Antibody Fv variants against citrate lyase subunit gamma

The target is citrate lyase subunit gamma from Brachyspira: MATKKISDDAIINATITNSGGIVININSTVKHMFFNHIKKAVEEVVNETDIKNIVIDVDDYGALDFCIRARTRMAIRRAIKSLEAVK

The starting Fv, with heavy (HC) and light (LC) chains each numbered sequentially: VH: QVQLVQSGAEVKKPGSSVKVSCKASGYTFTDYAISWVRQAPGQGLEYLGIISALSDYTNYNEKFKGRVTITADKSTSTAYMELSSLRSEDTAVYYCARNNDSYYSDDGAFDVWGQGTMVTVSS VL: DVVMTQSPLSLPVTLGQPASISCRSSQSPLDDGREVIIYWFQQRPGQSPRRLIYENSIRASGVPDRFSGSGSGTDFTLKISRVEAEDVGVYYCMQLSSRLMTFGQGTKLEIK

Predicted starting complex, target first:
């Protein structure tokens, strides 16, 4: 857990898995009514890829849509690089 | 087609306020946030703040908090930036730009910019 | 506060030759695990800025393929494979955040 206060941004991590499909876990400090919007943004980013099994963990602190999408793409790129490095 | 058109140049005295408009056309106004960025003569770009056209949520660069107010009028598809207590160092070109704020579109941030509004603060 | 440092600040290039512009963020991702996300903008003389690259390496629509972005961690690069006369202008990197977007000081590209 980060020791610095985060606002108007999000922490997003991706873990590519062998099964279980696309799983999106959202923890938001701002408002519950935005969960569907965050989920849809993340789903659309994942659907731009060929990845079928992945877990996306979102810790949201009031991020706007373009920030959610940017962080998700970067998280997926990190996850892919991590798999390639293990080989 | 997609456009952000800003109001004309302004000359202001120190201590006064300026309000710059940014009229959007060619897209659904509430699908995008509007950001404001300025550029002093011969200098680089400096972010001021953002407004969600849908929710009226605003966020400001701390450097300008208390002096900048950003608003949006959905009925005219127009965003406004007001800067108060003007100083000579506020002389700059002020730009608006749009940032995606909708799950139906993925254009990212700053994909379309206004033409800029020159604000000159002199005594 | 994040500081974005560009290098060089002035870049004279022979027409048809490659150009490379560096951008460094003072933000370390080790602090809270957030990666640095970089945008690149071109500002031609007398014009508004234009987005070239977003999210480190994605070319914006309508931007020629001679422009490319790369980098990770805190170091990022914009490359132009063959400079054309229309490429004259100032190039800015920017670190993306919902609350604070921070621009580099700019790199002026000129044809020598």
């Amino acid at each position: 857990m980060a020791t610095k206060k985060i606002s108007d941004d999000a922490i997003i991590n991706a873990t590519i898995t062998n099964s279980g499909g696309i799983v999106i876990n959202i923890n938001s400090t701002v408002k519950h009514m935005f969960f569907n919007h965050i989920k849809k943004a993340v789903e659309e980013v994942v659907n731009e890829t060929d990845i079928k099994n992945i877990v996306i963990d979102v810790d949201d602190y009031g991020a706007l849509d373009f920030c959610i999408r940017a962080r998700t793409r970067m998280a997926i790129r990190r996850a892919i690089k991590s798999l390639e490095a293990v080989k | 087609q997609v456009q952000l058109v800003q109001s004309g140049a302004e000359v202001k005295k120190p201590g006064s306020s300026v309000k710059v408009s940014c009229k959007a056309s060619g897209y659904t106004f509430t699908d995008y946030a509007i950001s404001w960025v300025r550029q002093a003569p011969g200098q680089g770009l400096e972010y001021l703040g953002i407004i969600s056209a849908l929710s009226d949520y605003t966020n400001y660069n701390e450097k300008f908090k208390g002096r900048v107010t950003i608003t949006a009028d959905k009925s005219t598809s127009t965003a406004y930036m007001e800067l108060s207590s003007l100083r000579s160092e506020d002389t700059a070109v002020y730009y608006c730009a749009r940032n995606n704020d909708s799950y139906y579109s993925d254009d990212g941030a700053f994909d379309v910019w206004g033409q800029g509004t020159m604000v000159t603060v002199s005594s | 506060d994040v500081v974005m440092t560009q290098s060089p600040l002035s870049l004279p290039v022979t027409l048809g030759q490659p150009a490379s512009i560096s951008c460094r963020s003072s933000q370390s991702p080790l602090d809270d695990g957030r990666e640095v996300i970089i945008y690149w903008f071109q500002q031609r003389p007398g014009q508004s800025p234009r987005r070239l690259i977003y999210e480190n390496s994605i070319r914006a629509s309508g931007v020629p393929d001679r422009f490319s972005g790369s980098g990770s961690g805190t170091d990022f690069t914009l490359k132009i494979s063959r400079v054309e006369a229309e490429d004259v202008g100032v190039y800015y990197c920017m670190q993306l955040s919902s609350r604070l977007m921070t621009f580099g000081q700019g790199t002026k590209l000129e044809i020598k």

All structures and binding effects described here are computed predictions, and none has been measured.

1. Carrying HC Gly108Ile + LC Ile37Phe, the complex is predicted to be far less stable than with the starting design, which remains the incumbent. HC Gly108 originally grazes target Phe66, while LC Ile37 rests against target Ala70, Arg71 and Met74. The variant cannot be placed reliably on the target. Both mutations add bulk, so crowding is plausible, but neither can be singled out.

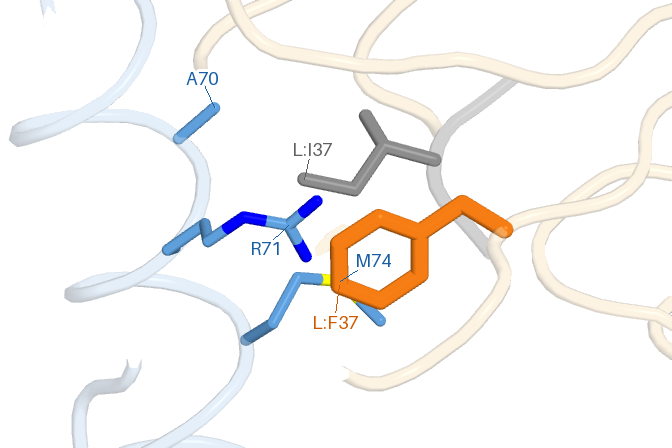
LC Ile37Phe, with the old side chain in gray, the new one in orange, and target Ala70, Arg71 and Met74 in blue. Only one of the repeated predictions is pictured each time, with dashes for its possible hydrogen bonds; a bond that most other predictions lack is treated as absent in the text.

2. For LC Glu55Met, the computed consequence is a loss in binding. The glutamate lies against target Ala70 and Arg73, forms a salt bridge with Arg73, and hydrogen-bonds through its backbone to target Arg77. Methionine yields no dependable bound structure, perhaps because a long nonpolar side chain is a poor neighbour for these arginines.

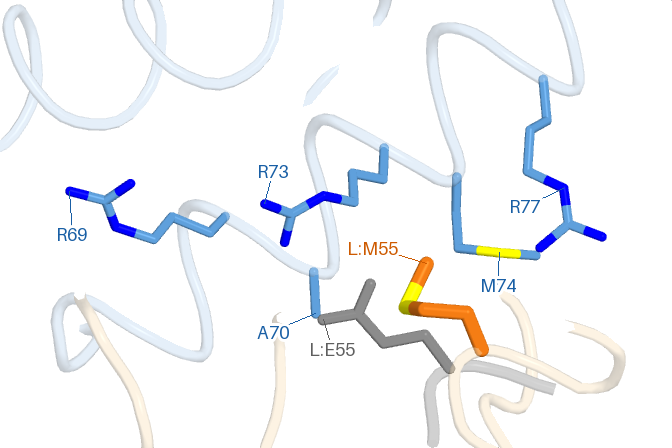
LC Glu55Met beside target Ala70, Arg73 and Arg77.

3. With LC Glu35Asp + LC Arg99Asn, predicted binding rises sharply, and this variant becomes the incumbent. LC Asp35 keeps the glutamate's contacts with target Arg71, Met74 and Arg78, including the Arg78 salt bridge. LC Arg99 only brushes target Ser7 and Asp8, whereas asparagine hydrogen-bonds to the target backbone at Asp8, Gly62 and Leu64, a task suited to its compact amide. LC Ser98 gains a hydrogen bond to target Asp9, and HC Asn59 loses one to target Asp8. This comparison alone cannot divide the credit.

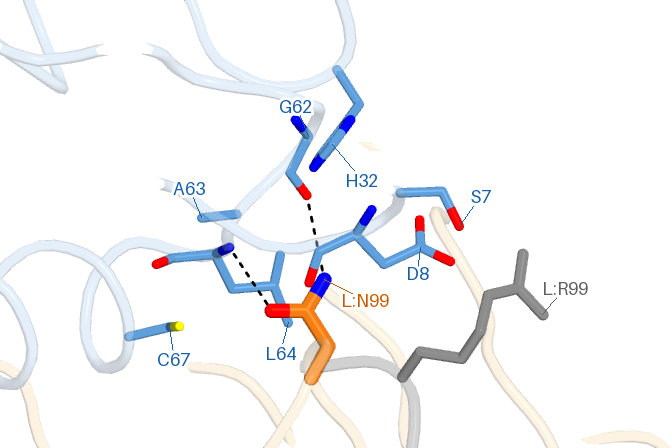
LC Arg99Asn among target Asp8, Gly62, Ala63 and Leu64.

4. Carrying the reversion LC Asp35Glu, the modelled complex appears less stable than the incumbent. Both acids make the same contacts with target Arg71, Met74 and Arg78, so these do not explain the difference. The isolated change does suggest that the shorter acid contributes to the previous gain.

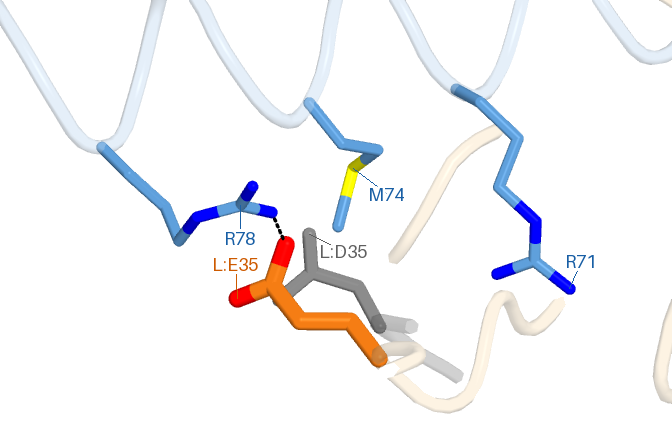
LC Asp35Glu with target Arg71, Met74 and Arg78.

5. The predicted effect of LC Gly33Asp + LC Asn99Gly on complex formation is a loss. LC position 33 makes only glancing contact in either form. Glycine at LC 99 preserves the main-chain hydrogen bond with target Asp8, but gives up the side-chain bonds and packing. That is a likely cost, though the paired mutation may also matter.

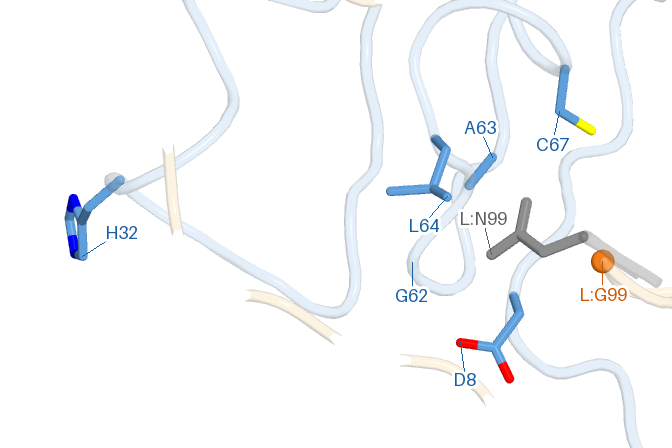
LC Asn99Gly near target Asp8, Gly62 and Leu64.

6. With HC Tyr57Phe, computed binding goes down. Tyrosine touches target Leu64 and Asp8 and hydrogen-bonds to the latter, while phenylalanine keeps only Leu64. The hydroxyl therefore seems useful, and a restored bond from HC Asn59 to target Asp8 apparently cannot replace it.

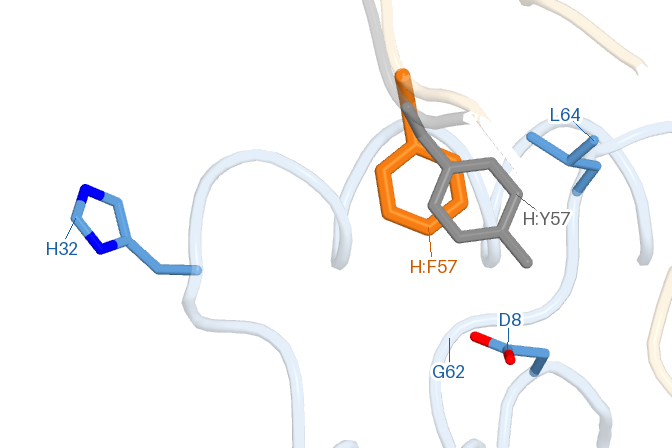
HC Tyr57Phe beside target Asp8 and Leu64.

7. Carrying LC Asp32Ser + LC Glu55Thr, the complex is predicted to be about as stable as the incumbent, which is retained. LC Ser32 trades packing against target Ile6 and Ile11 for a hydrogen bond to target Asn13. LC Thr55 loses the salt bridge but touches target Arg73 and Met74 and keeps the backbone bond to Arg77. The bridge thus seems dispensable in this pairing.

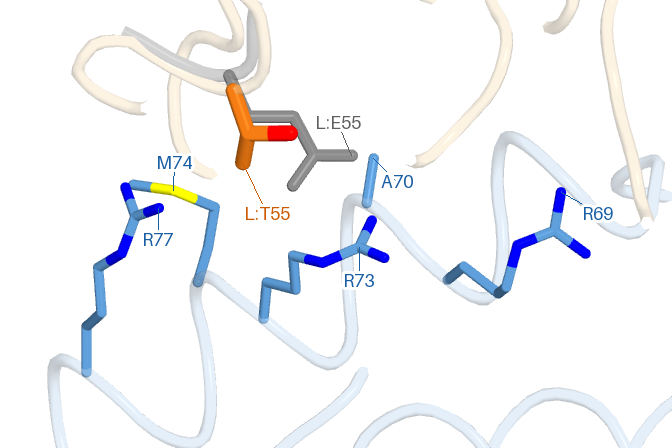
LC Glu55Thr with target Arg73, Met74 and Arg77.

8. HC Ser55Gln + HC Asp101Lys makes essentially no difference to computed binding, and neither mutation is kept. Unlike serine, HC Gln55 engages the target, touching Leu64 and hydrogen-bonding to the backbone of Ala63 and Asp65. HC position 101 switches from target Asp65 to Arg69, gaining a backbone hydrogen bond but bringing two positive charges together. Benefits and costs may cancel.

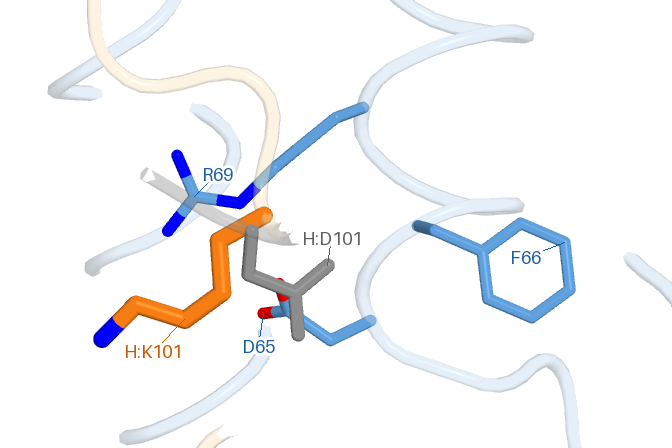
HC Asp101Lys near target Asp65, Phe66 and Arg69.

9. With LC Asn99Ser, predicted binding falls. Serine still touches target Asp8, but the hydrogen bonds to target Asp8, Gly62 and Leu64 disappear. This single mutation supports the inference that asparagine's reach and amide group suit this stretch of backbone.

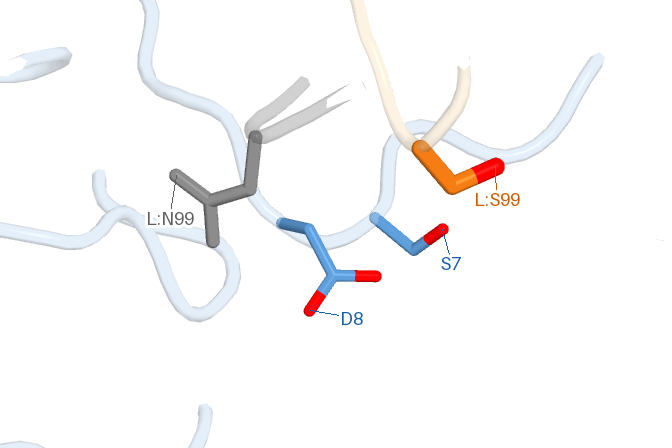
LC Asn99Ser beside target Ser7 and Asp8, with the previous binder superimposed on the new pose.

10. Carrying HC Tyr57His + LC Asn99Lys, the modelled complex looks less stable than the incumbent. Histidine keeps a hydrogen bond to target Asp8 but loses tyrosine's packing. Lysine, like the original arginine, merely skims target Ser7 and Asp8. Both positions surrender contacts, so either could be responsible.

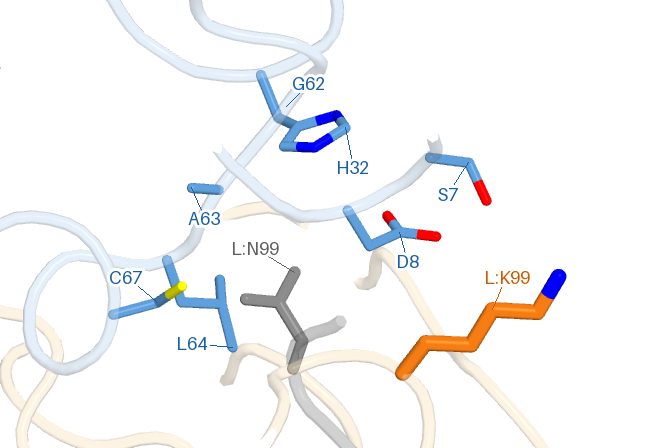
LC Asn99Lys with target Ser7, Asp8, Gly62 and Leu64.

11. For LC Glu55Lys, the predicted consequence is a large loss in binding. A positive side chain replaces the acid paired with target Arg73, and no trustworthy pose emerges. Repulsion from target Arg73 and Arg77 is a reasonable inference, since the variants with neutral methionine or threonine fare less badly.

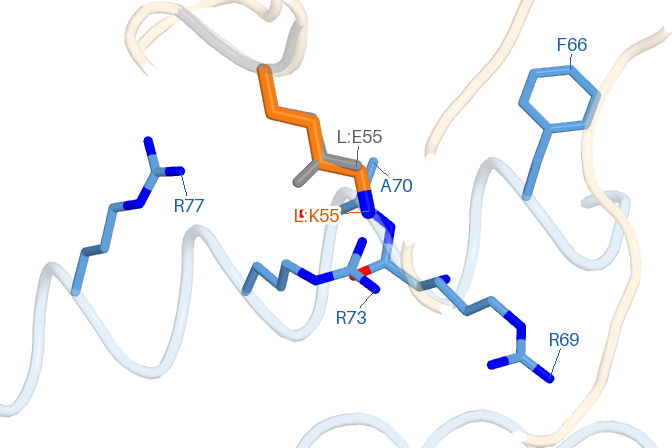
LC Glu55Lys, overlaid on the earlier design's pose, near target Arg69, Arg73 and Arg77.

12. With HC Ala109Trp, computed binding drops steeply. Both residues touch target Phe66, but with tryptophan the binder shifts: HC Ile50 leaves target Leu64, and HC Tyr57 loses its hold on target Asp8. The site probably has too little room for an indole ring.

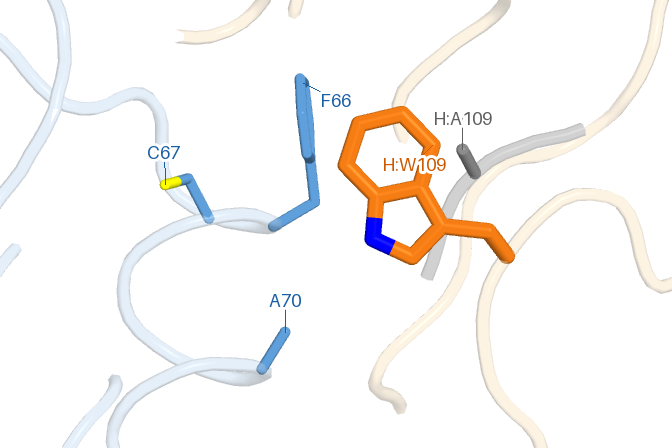
HC Ala109Trp beside target Phe66, Cys67 and Ala70.

13. Carrying HC Tyr57His + LC Arg34Leu, the complex is expected to be less stable than the incumbent. This time histidine keeps target Leu64 and loses Asp8. Leucine nestles against target Ile6 and Ile11 and removes a positive charge near target Arg71, but forfeits the salt bridge to target Asp9. Lost polar contacts with the two aspartates may explain the result.

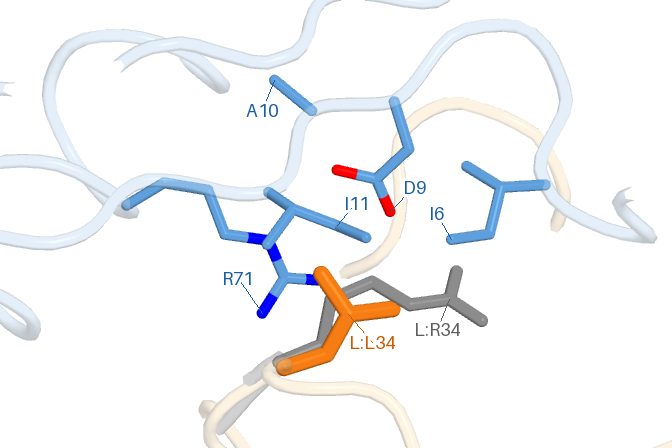
LC Arg34Leu among target Ile6, Asp9, Ile11 and Arg71.

14. The computed effect of HC Tyr104Ser + LC Leu96Phe is a gain in binding, making this the incumbent. HC position 104 has no persistent target contact in either form. LC Phe96 extends leucine's contact with target Phe66 to Cys67, although LC Asn99 loses two hydrogen bonds. Broader hydrophobic packing may help, but an indirect contribution from HC Ser104 remains possible.

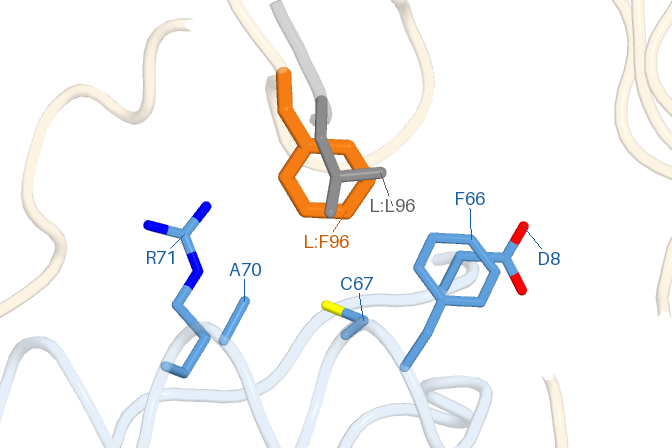
LC Leu96Phe with target Phe66, Cys67 and Ala70.

15. With HC Tyr103Asp + LC Phe96Leu, predicted binding stays about level, and the incumbent stands. Aspartate abandons tyrosine's contacts with target Glu44, Glu48 and Arg69, and leucine gives up target Cys67. LC Asp32 picks up target Ile6, but the contacts do not readily explain the tie. It cautions against crediting LC Phe96 alone for the preceding gain.

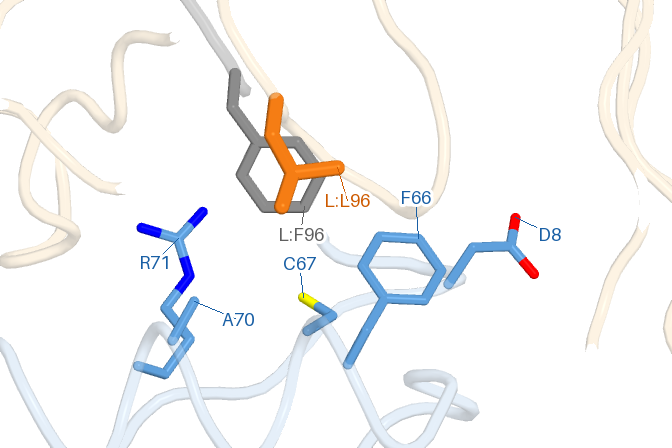
LC Phe96Leu with target Phe66, Cys67 and Ala70.

16. Carrying HC Ser55Arg, the modelled complex appears more stable than the incumbent, which it replaces. Serine has no lasting contact, whereas arginine lies against target Phe34 and Leu64 and forms a salt bridge with target Asp65. Its long aliphatic stem and charged tip seem well matched to a hydrophobic patch bordered by an acid.

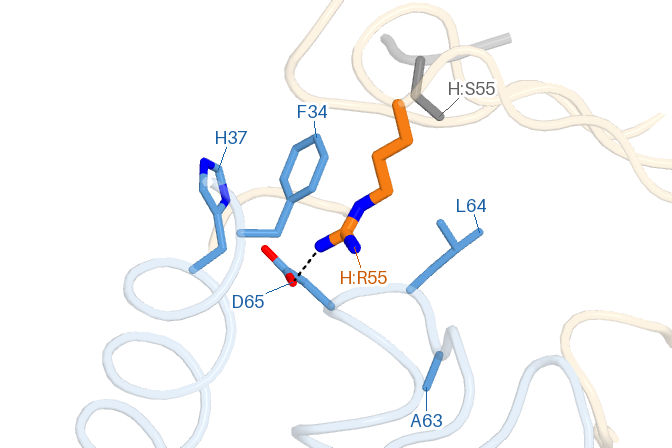
HC Ser55Arg beside target Phe34, Leu64 and Asp65.

17. HC Asp101Met + HC Tyr103Asn makes no appreciable difference to predicted binding and is not carried forward. Methionine replaces a hydrogen bond and a like-charge approach to target Asp65 with packing along target Leu64, Asp65 and Phe66. Asparagine exchanges tyrosine's contacts for a backbone hydrogen bond to target Arg69. These trades may offset each other.

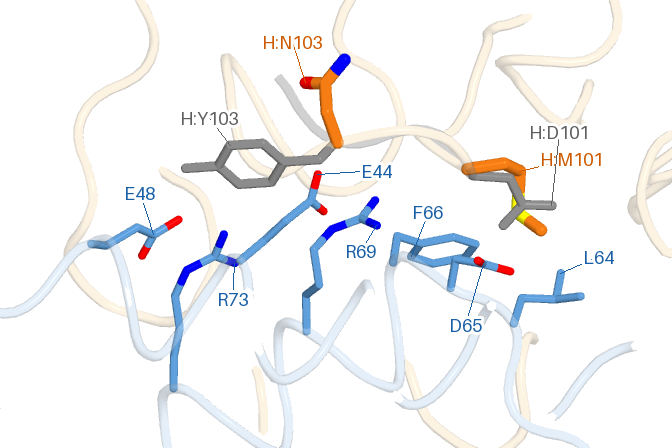
HC Asp101Met + HC Tyr103Asn near target Glu44, Glu48, Asp65, Phe66 and Arg69.

The best design overall carries HC Ser55Arg + HC Tyr104Ser + LC Glu35Asp + LC Leu96Phe + LC Arg99Asn and is predicted to bind far better than the start: VH: QVQLVQSGAEVKKPGSSVKVSCKASGYTFTDYAISWVRQAPGQGLEYLGIISALRDYTNYNEKFKGRVTITADKSTSTAYMELSSLRSEDTAVYYCARNNDSYSSDDGAFDVWGQGTMVTVSS VL: DVVMTQSPLSLPVTLGQPASISCRSSQSPLDDGRDVIIYWFQQRPGQSPRRLIYENSIRASGVPDRFSGSGSGTDFTLKISRVEAEDVGVYYCMQFSSNLMTFGQGTKLEIK

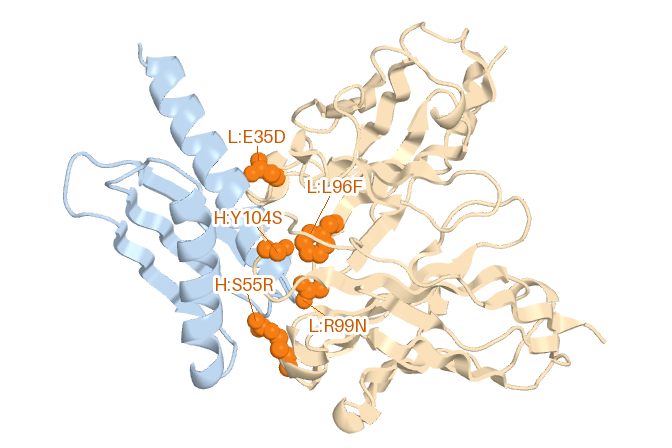
The whole final complex, with the target pale blue, the binder pale orange, and side chains that differ from the start as orange spheres.

Against this target, the predictions favor a close, largely hydrophobic fit around target Phe66, supplied by HC Ile50, HC Asn99, a small HC Ala109, LC Met101, and phenylalanine or perhaps leucine at LC 96. LC Ile37 covers nearby target Ala70 and Met74. Around target Asp8 and Leu64, they favor precise hydrogen bonding, from asparagine at LC 99 and tyrosine at HC 57.

They also favor complementary charges. Arginines at HC 55 and LC 34 meet target Asp65 and Asp9, respectively. Acids face the target's arginine-rich helix: LC Asp35, preferred over glutamate, meets Arg78, HC Asp107 meets Arg69 and Arg73, and LC Glu55 meets Arg73, though threonine is tolerated there in one pairing. HC 101 and HC 103 appear more permissive.

The predictions argue against a bulky ring at HC 109, enlarging HC 108 and LC 37 together, lysine or methionine at LC 55, and giving up either the HC Tyr57 hydroxyl or the LC Asn99 amide.